Client: The target is an ArsR family transcriptional regulator from Geobacteraceae, and the binder is a nanobody.
Target sequence: MDSHKSIAHLLKILGHPIRLKILLSMVNESKSVKNISEYLGLKQTTVSKHVALLKMNGIIEGKRNSSAMHYAIINSQAKKLINSLVCNTTQTNNVI
Starting nanobody: QVQLQESGGGLVQPGGSLRLSCAASGSTDSTYLTGWYRQAPGKQREPVAISAYNGHAAYAEPVKGRFTISRDNAQNKVYLQMNSLKPEDTAVYYCWLLEIKNLKESWGQGTQVTVSS

Backbone model:
Amino acid sequence: MDSHKSIAHLLKILGHPIRLKILLSMVNESKSVKNISEYLGLKQTTVSKHVALLKMNGIIEGKRNSSAMHYAIINSQAKKLINSLVCNTTQTNNVI
Amino acid sequence: QVQLQESGGGLVQPGGSLRLSCAASGSTDSTYLTGWYRQAPGKQREPVAISAYNGHAAYAEPVKGRFTISRDNAQNKVYLQMNSLKPEDTAVYYCWLLEIKNLKESWGQGTQVTVSS
Repeated sequence: MDSHKSIAHLLKILGHPIRLKILLSMVNESKSVKNISEYLGLKQTTVSKHVALLKMNGIIEGKRNSSAMHYAIINSQAKKLINSLVCNTTQTNNVI
Repeated sequence: QVQLQESGGGLVQPGGSLRLSCAASGSTDSTYLTGWYRQAPGKQREPVAISAYNGHAAYAEPVKGRFTISRDNAQNKVYLQMNSLKPEDTAVYYCWLLEIKNLKESWGQGTQVTVSS
């Protein structure tokens, strides 16, 4: 999947509340479906569905870490967008 | 815990403008994302515009250049200025807020926007 998608296209994929929360939950570290499910209080089946969509669109990628698949954001525009959404410091972070 | 109240919806002719407002009550001093989603009849709810706490915004492709999200953090209000409205913009518009610390979201009740000649 091409990682250079437009910001507007990324918002269509990332702007679903569940997918947005999934990405926000992993902004600082990779997480498994189980970790995400527990962190967000969502069913694993729901998380797995949205993780699959994010992976299919080249937004995240999984790597096996000993006993489970852990996912991290790999798309540079998506990472930039997510980081800009969580940045609280108005003086030091000028992202998007 | 956070309650959202939208206002400013209504009926407008194509090419017209509306300004939606959303007031948040019960919010803490914590950082939050806010924005607008919309749902047209028979369609899924979709993002329109999302604003970070510092005012940086992202827009859906169909509204880019026509809609502007803004926020007043001192009054805990968010606005959506909608210009050059088209019949395709007809939908219920929902205010949305996500507290970053706990990832808890809140939704308003929705306000109807109808663009019709």
Nothing here has been tested at the bench: the structures, like every effect on binding, are a model's predictions. Numbering runs straight along each chain. The starting design is the first parent. What does the edit Y to S at position 53, in CDR2, do?

Consultant: It is predicted to be harmless, with no real change, so the parent stays. Binder Y53 lies near target N88 without a firm contact, and S53 has no steady contact at all. The pose also shifts: binder P47 loses target L11, while binder E105 gains a salt bridge with target K21 and binder N76 meets target I96. Tyrosine probably matters little here because it had little contact to lose.

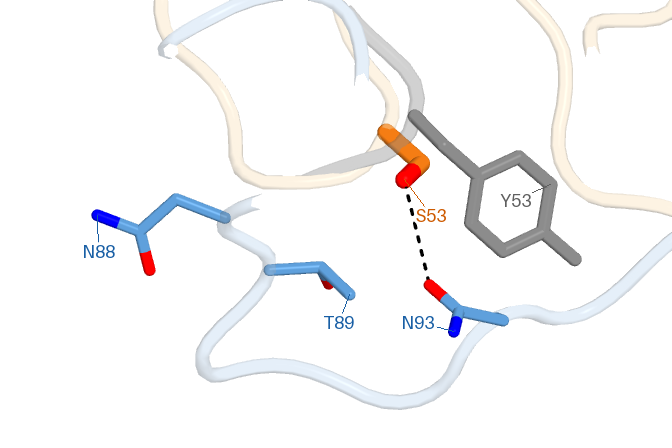
Close-up of Y to S at position 53, with the old side chain in gray, the new one in orange and target residues N88, T89 and N93 in blue. Dashes in these pictures mark polar contacts in a single prediction; the description keeps to bonds found in a majority of the models.

Client: On the same parent, what about T to V at position 31, in CDR1?

Consultant: Predicted binding is about level, and the parent is kept. Binder T31 touches target N88 and hydrogen-bonds to it. V31 cannot make that bond through its side chain, and rests against target T89 instead. One plausible reading is that the new contact makes up for the lost polar one.

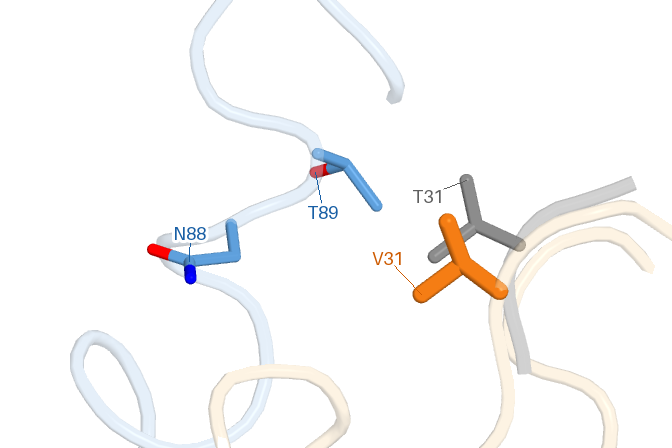
Close-up of T to V at position 31, with target residues N88 and T89.

Client: Now E to L at position 105, in CDR3. What does that mutant do?

Consultant: A large predicted loss; the parent stands. In the parent, E105 sits close to target P17 and K21, though without a firm contact. With L105 the model finds no pose it trusts, so the new contacts can't be read. The likely problem is charge: leucine removes a negative group that sits near a positive lysine.

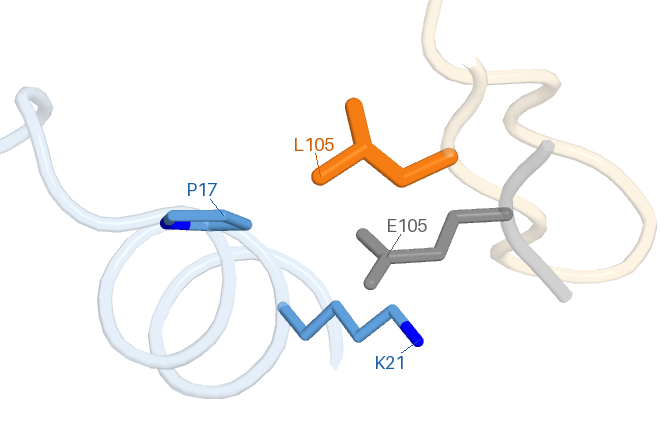
Close-up of E to L at position 105, with target residues P17 and K21.

Client: And I to L at position 50, in CDR2?

Consultant: The predicted effect is neutral, and the parent carries on. Both I50 and L50 rest against target L11, and in the mutant binder W96 also touches target P17. The two side chains are equal in size and both are greasy, which probably explains why the swap is tolerated.

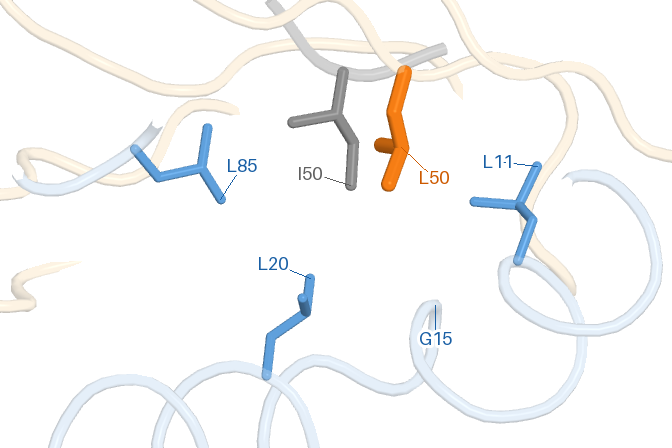
Close-up of I to L at position 50, with target residues L11, G15, L20 and L85.

Client: At the same position, what does I to R do?

Consultant: Predicted binding is much weaker, so the parent is unchanged. I50 has its greasy contact with target L11; for R50 the model offers no reliable pose. Arginine brings a positive charge to a spot lined by leucines, and that mismatch is the probable cause.

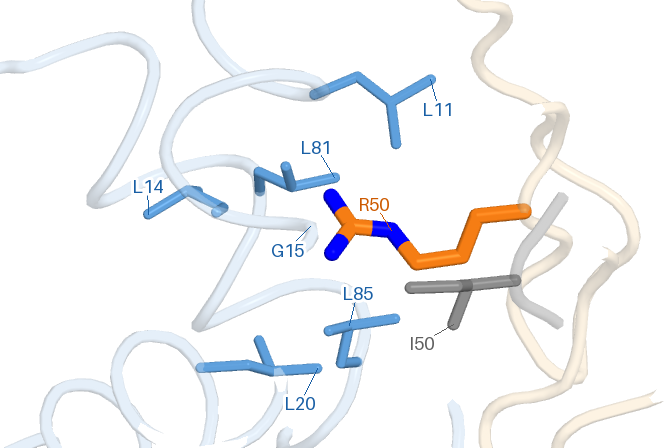
Close-up of I to R at position 50, with target residues L11, L14, G15, L20, L81 and L85.

Client: Back to position 105: what about E to Y?

Consultant: It is predicted to be very harmful, and the parent stays. E105 lies near target P17 and K21, and Y105 leaves the model without a dependable pose. Tyrosine is polar at its tip but uncharged, so the same inference fits: this spot seems to need a negative charge near K21.

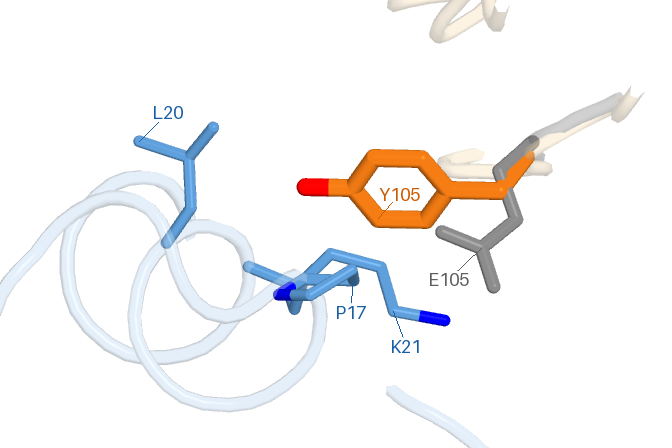
Close-up of E to Y at position 105, the mutant laid onto the earlier design's pose, with target residues P17, L20 and K21.

Client: Position 50 once more, this time I to V?

Consultant: A predicted loss, plain but not as large as arginine's. The parent is kept. I50 touches target L11, whereas the V50 pose is too uncertain to read. Valine is just as greasy but one carbon smaller, so it may fill the space beside L11 less well.

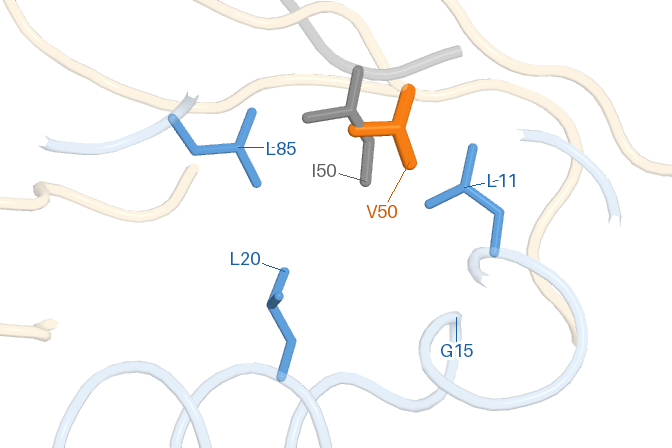
Close-up of I to V at position 50, with target residues L11, G15, L20 and L85.

Client: What does W to I at position 96, in CDR3, do?

Consultant: The predicted effect is strongly negative, and the parent remains. W96 lies against target L20. With I96 in the binder, no trustworthy pose emerges. Isoleucine is greasy too, so the loss probably reflects tryptophan's much larger, aromatic surface.

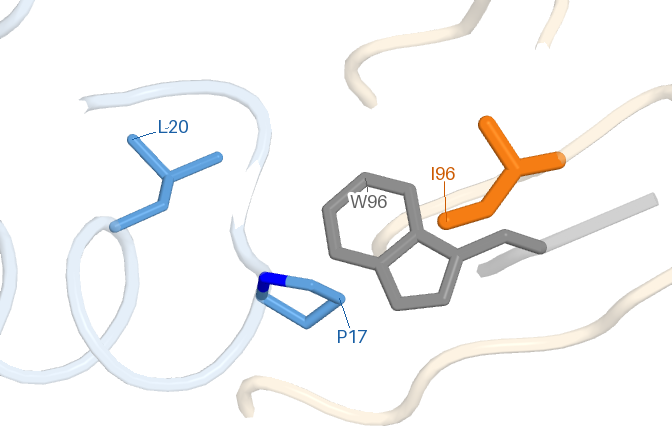
Close-up of W to I at position 96, with target residues P17 and L20.

Client: Still in CDR3, what about I to L at position 100?

Consultant: Predicted binding is stronger, and this mutant becomes the parent. I100 only comes near target V86, while L100 settles against it. Binder E105 also gains a salt bridge with target K21, though I50 gives up its contact with L11. Leucine and isoleucine are equal in size, so the difference is presumably one of shape.

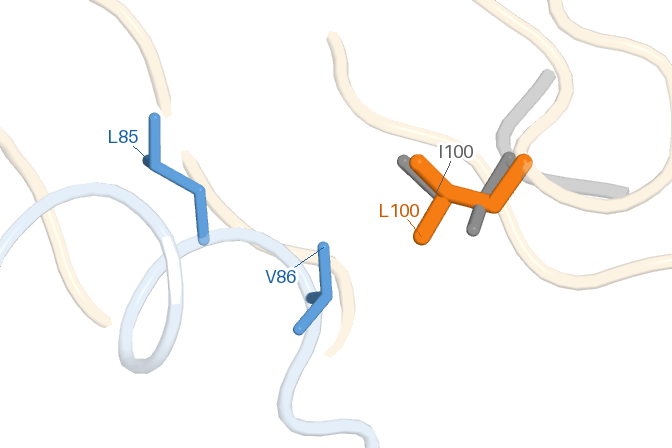
Close-up of I to L at position 100, with target residues L85 and V86.

Client: On that new parent, what does L to V at position 100 do?

Consultant: The prediction is a loss, so the parent with L100 stays. L100 makes a firm contact with target V86, and V100 merely sits nearby. Valine is the smaller side chain, and it probably covers less of this greasy spot.

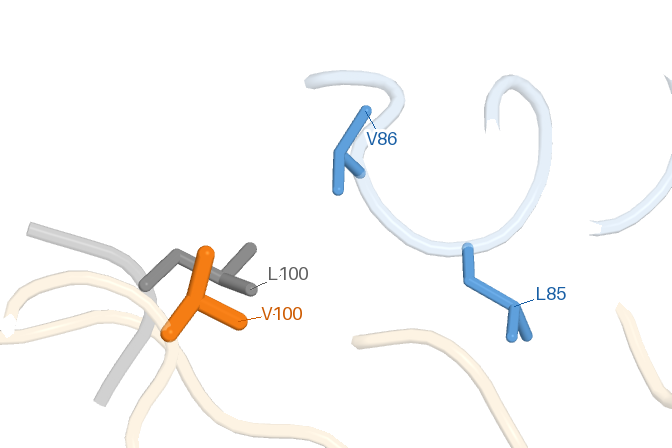
Close-up of L to V at position 100, with target residues L85 and V86.

Client: And E to D at position 105?

Consultant: A predicted gain, and the D105 mutant is the new parent. E105 already has a salt bridge with target K21. D105 keeps it and also rests against the same lysine. Aspartate carries the same charge on a shorter side chain, which may suit the space here better.

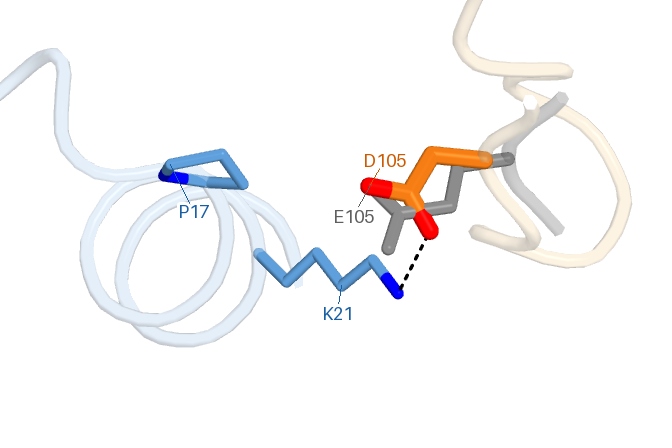
Close-up of E to D at position 105, with target residues P17 and K21.

Client: With D105 in place, what about L to V at position 100?

Consultant: It is again predicted to be harmful, and the parent is retained. This time V100 does keep its contact with target V86, and binder W96 even adds one with target P17. The listed contacts therefore don't explain the loss. Valine's smaller size remains a possible reason.

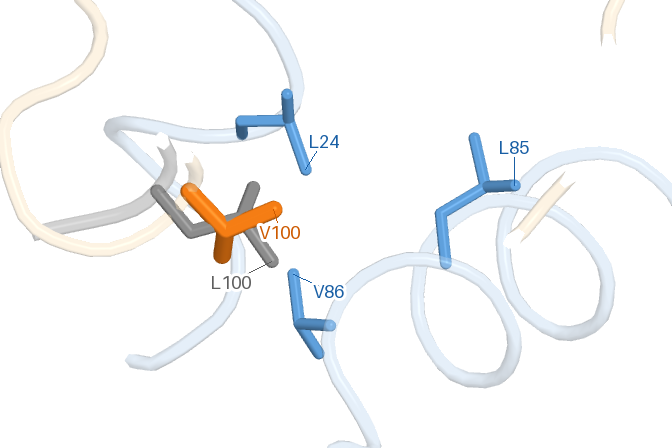
Close-up of L to V at position 100, with target residues L24, L85 and V86.

Client: In CDR2, what does A to L at position 58 do?

Consultant: It is predicted to be helpful, and this mutant takes over as the parent. A58 is close to target I7, L11 and L81 but holds none of them firmly; L58 lies against L81 and L85. A larger greasy side chain plausibly covers more of this greasy patch. The pose shifts as well, so the gain may not come from that side chain alone.

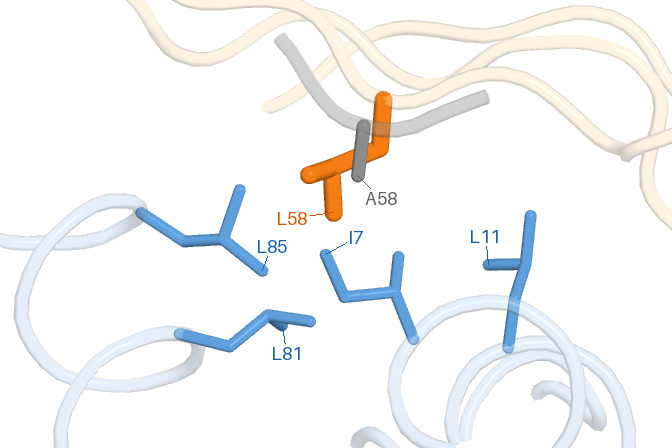
Close-up of A to L at position 58, with target residues I7, L11, L81 and L85.

Client: What about H to I at position 56, also in CDR2?

Consultant: There is next to no predicted change, and the parent holds. H56 and I56 both touch target S84, and binder N54 gains a hydrogen bond to the backbone of S84. That extra bond brings no predicted benefit, and the contacts don't show why.

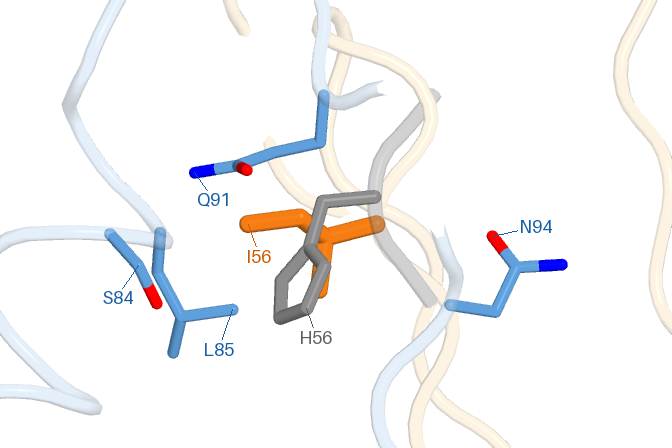
Close-up of H to I at position 56, with target residues S84, L85, Q91 and N94.

Client: And S to H at position 30, in CDR1?

Consultant: Predicted binding stays level, as does the parent. Neither S30 nor H30 has a steady contact with the target. This position probably lies too far out for its side chain to count.

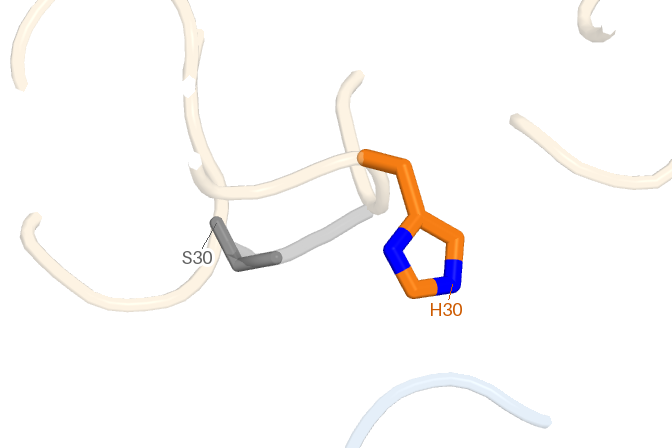
Close-up of S to H at position 30, the old binder laid onto the new pose, with no target residue close enough to be drawn.

Client: Position 56 again, with H to Y?

Consultant: The edit is predicted to be harmless, no better and no worse, so the parent stays. Y56 keeps the contact with target S84 and adds target L85, while binder L58 picks up target L11. More contacts, then, but no predicted gain, and the model's poses don't say why.

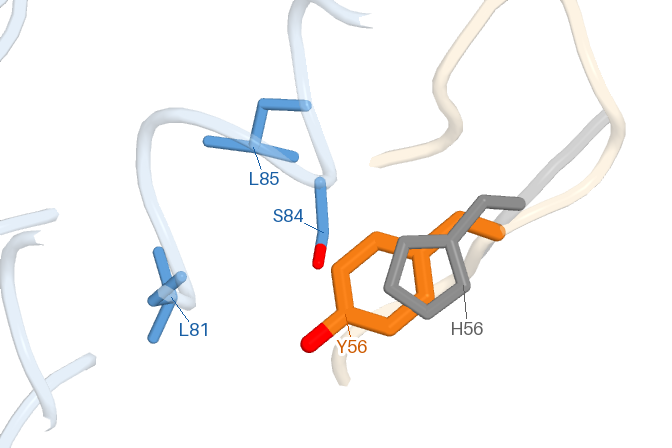
Close-up of H to Y at position 56, with target residues S84, L85 and L81.

Client: What does T to R at position 31 do?

Consultant: No meaningful predicted effect, and no change of parent. In this parent T31 rests against target T89; R31 lets go of it and only comes near target N88. The position looks undemanding, probably because the target residues around it are polar and uncharged.

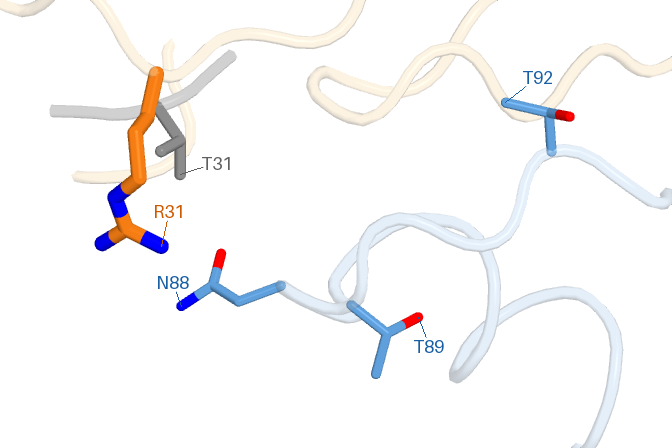
Close-up of T to R at position 31, with target residues N88, T89 and T92.

Client: In CDR2, what about Y to N at position 59?

Consultant: The predicted effect is negligible, and the parent is kept. Y59 and N59 alike come near target L11 without a firm hold. Binder L100 loses its contact with target V86, yet the prediction doesn't suffer, which the contacts leave unexplained.

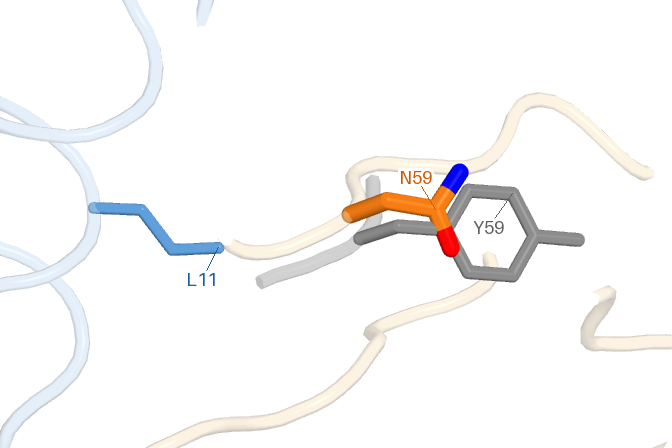
Close-up of Y to N at position 59, with target residue L11.

Client: And Y to L at the same position?

Consultant: Also about even by prediction, so the parent stands. L59 is no closer to a firm contact with target L11 than Y59 is, and L100 again loses V86. Polar or greasy, the side chain at 59 seems to matter little, probably because it has so little contact.

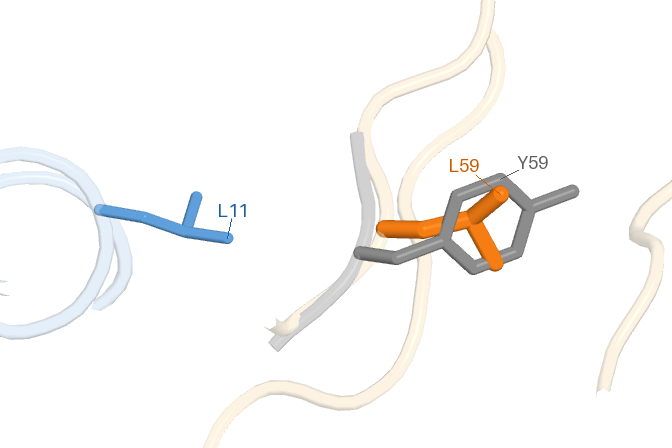
Close-up of Y to L at position 59, with target residue L11.

Client: Which design is the overall best?

Consultant: The last parent, which carries three edits to the start: I to L at 100, E to D at 105 and A to L at 58. Its predicted binding is far stronger than the starting design's, and the model is confident of its interface.
Final nanobody: QVQLQESGGGLVQPGGSLRLSCAASGSTDSTYLTGWYRQAPGKQREPVAISAYNGHALYAEPVKGRFTISRDNAQNKVYLQMNSLKPEDTAVYYCWLLELKNLKDSWGQGTQVTVSS

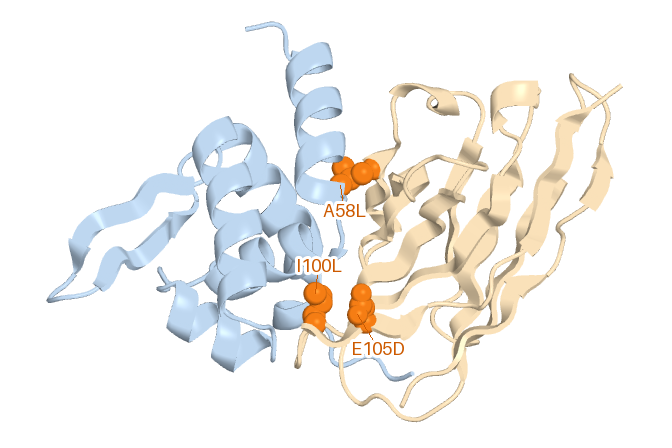
The whole final complex, target in pale blue and binder in pale orange, with the side chains that differ from the start as orange spheres.

Client: So what does this target want from a binder?

Consultant: The predictions favor greasy side chains over its leucine-rich surface, plus one negative charge beside K21.

In CDR3, keep W96 against target L20; isoleucine, the only swap tried, is predicted to be far worse. Position 100 favors leucine, which meets L24, V86 and T89 in the final design; isoleucine and valine both fall behind it. Position 105 needs an acid to pair with K21, aspartate ahead of glutamate. Avoid leucine or tyrosine there.

In CDR2, leucine at 58 is favored over alanine, with the doubt that the pose moved too. Position 50 accepts isoleucine or leucine, but valine is predicted to be weaker and arginine much weaker. Those swaps were judged before the other edits, and I50 no longer has a firm contact in the final design.

Positions 30, 31, 53, 56 and 59 tolerate every edit tried, so they promise little for affinity by these predictions. Elsewhere, L33, Y37, P47, L98, L103 and W107 also touch the target in the final model. None of them was varied, so their importance is unproven, and keeping them is the cautious choice.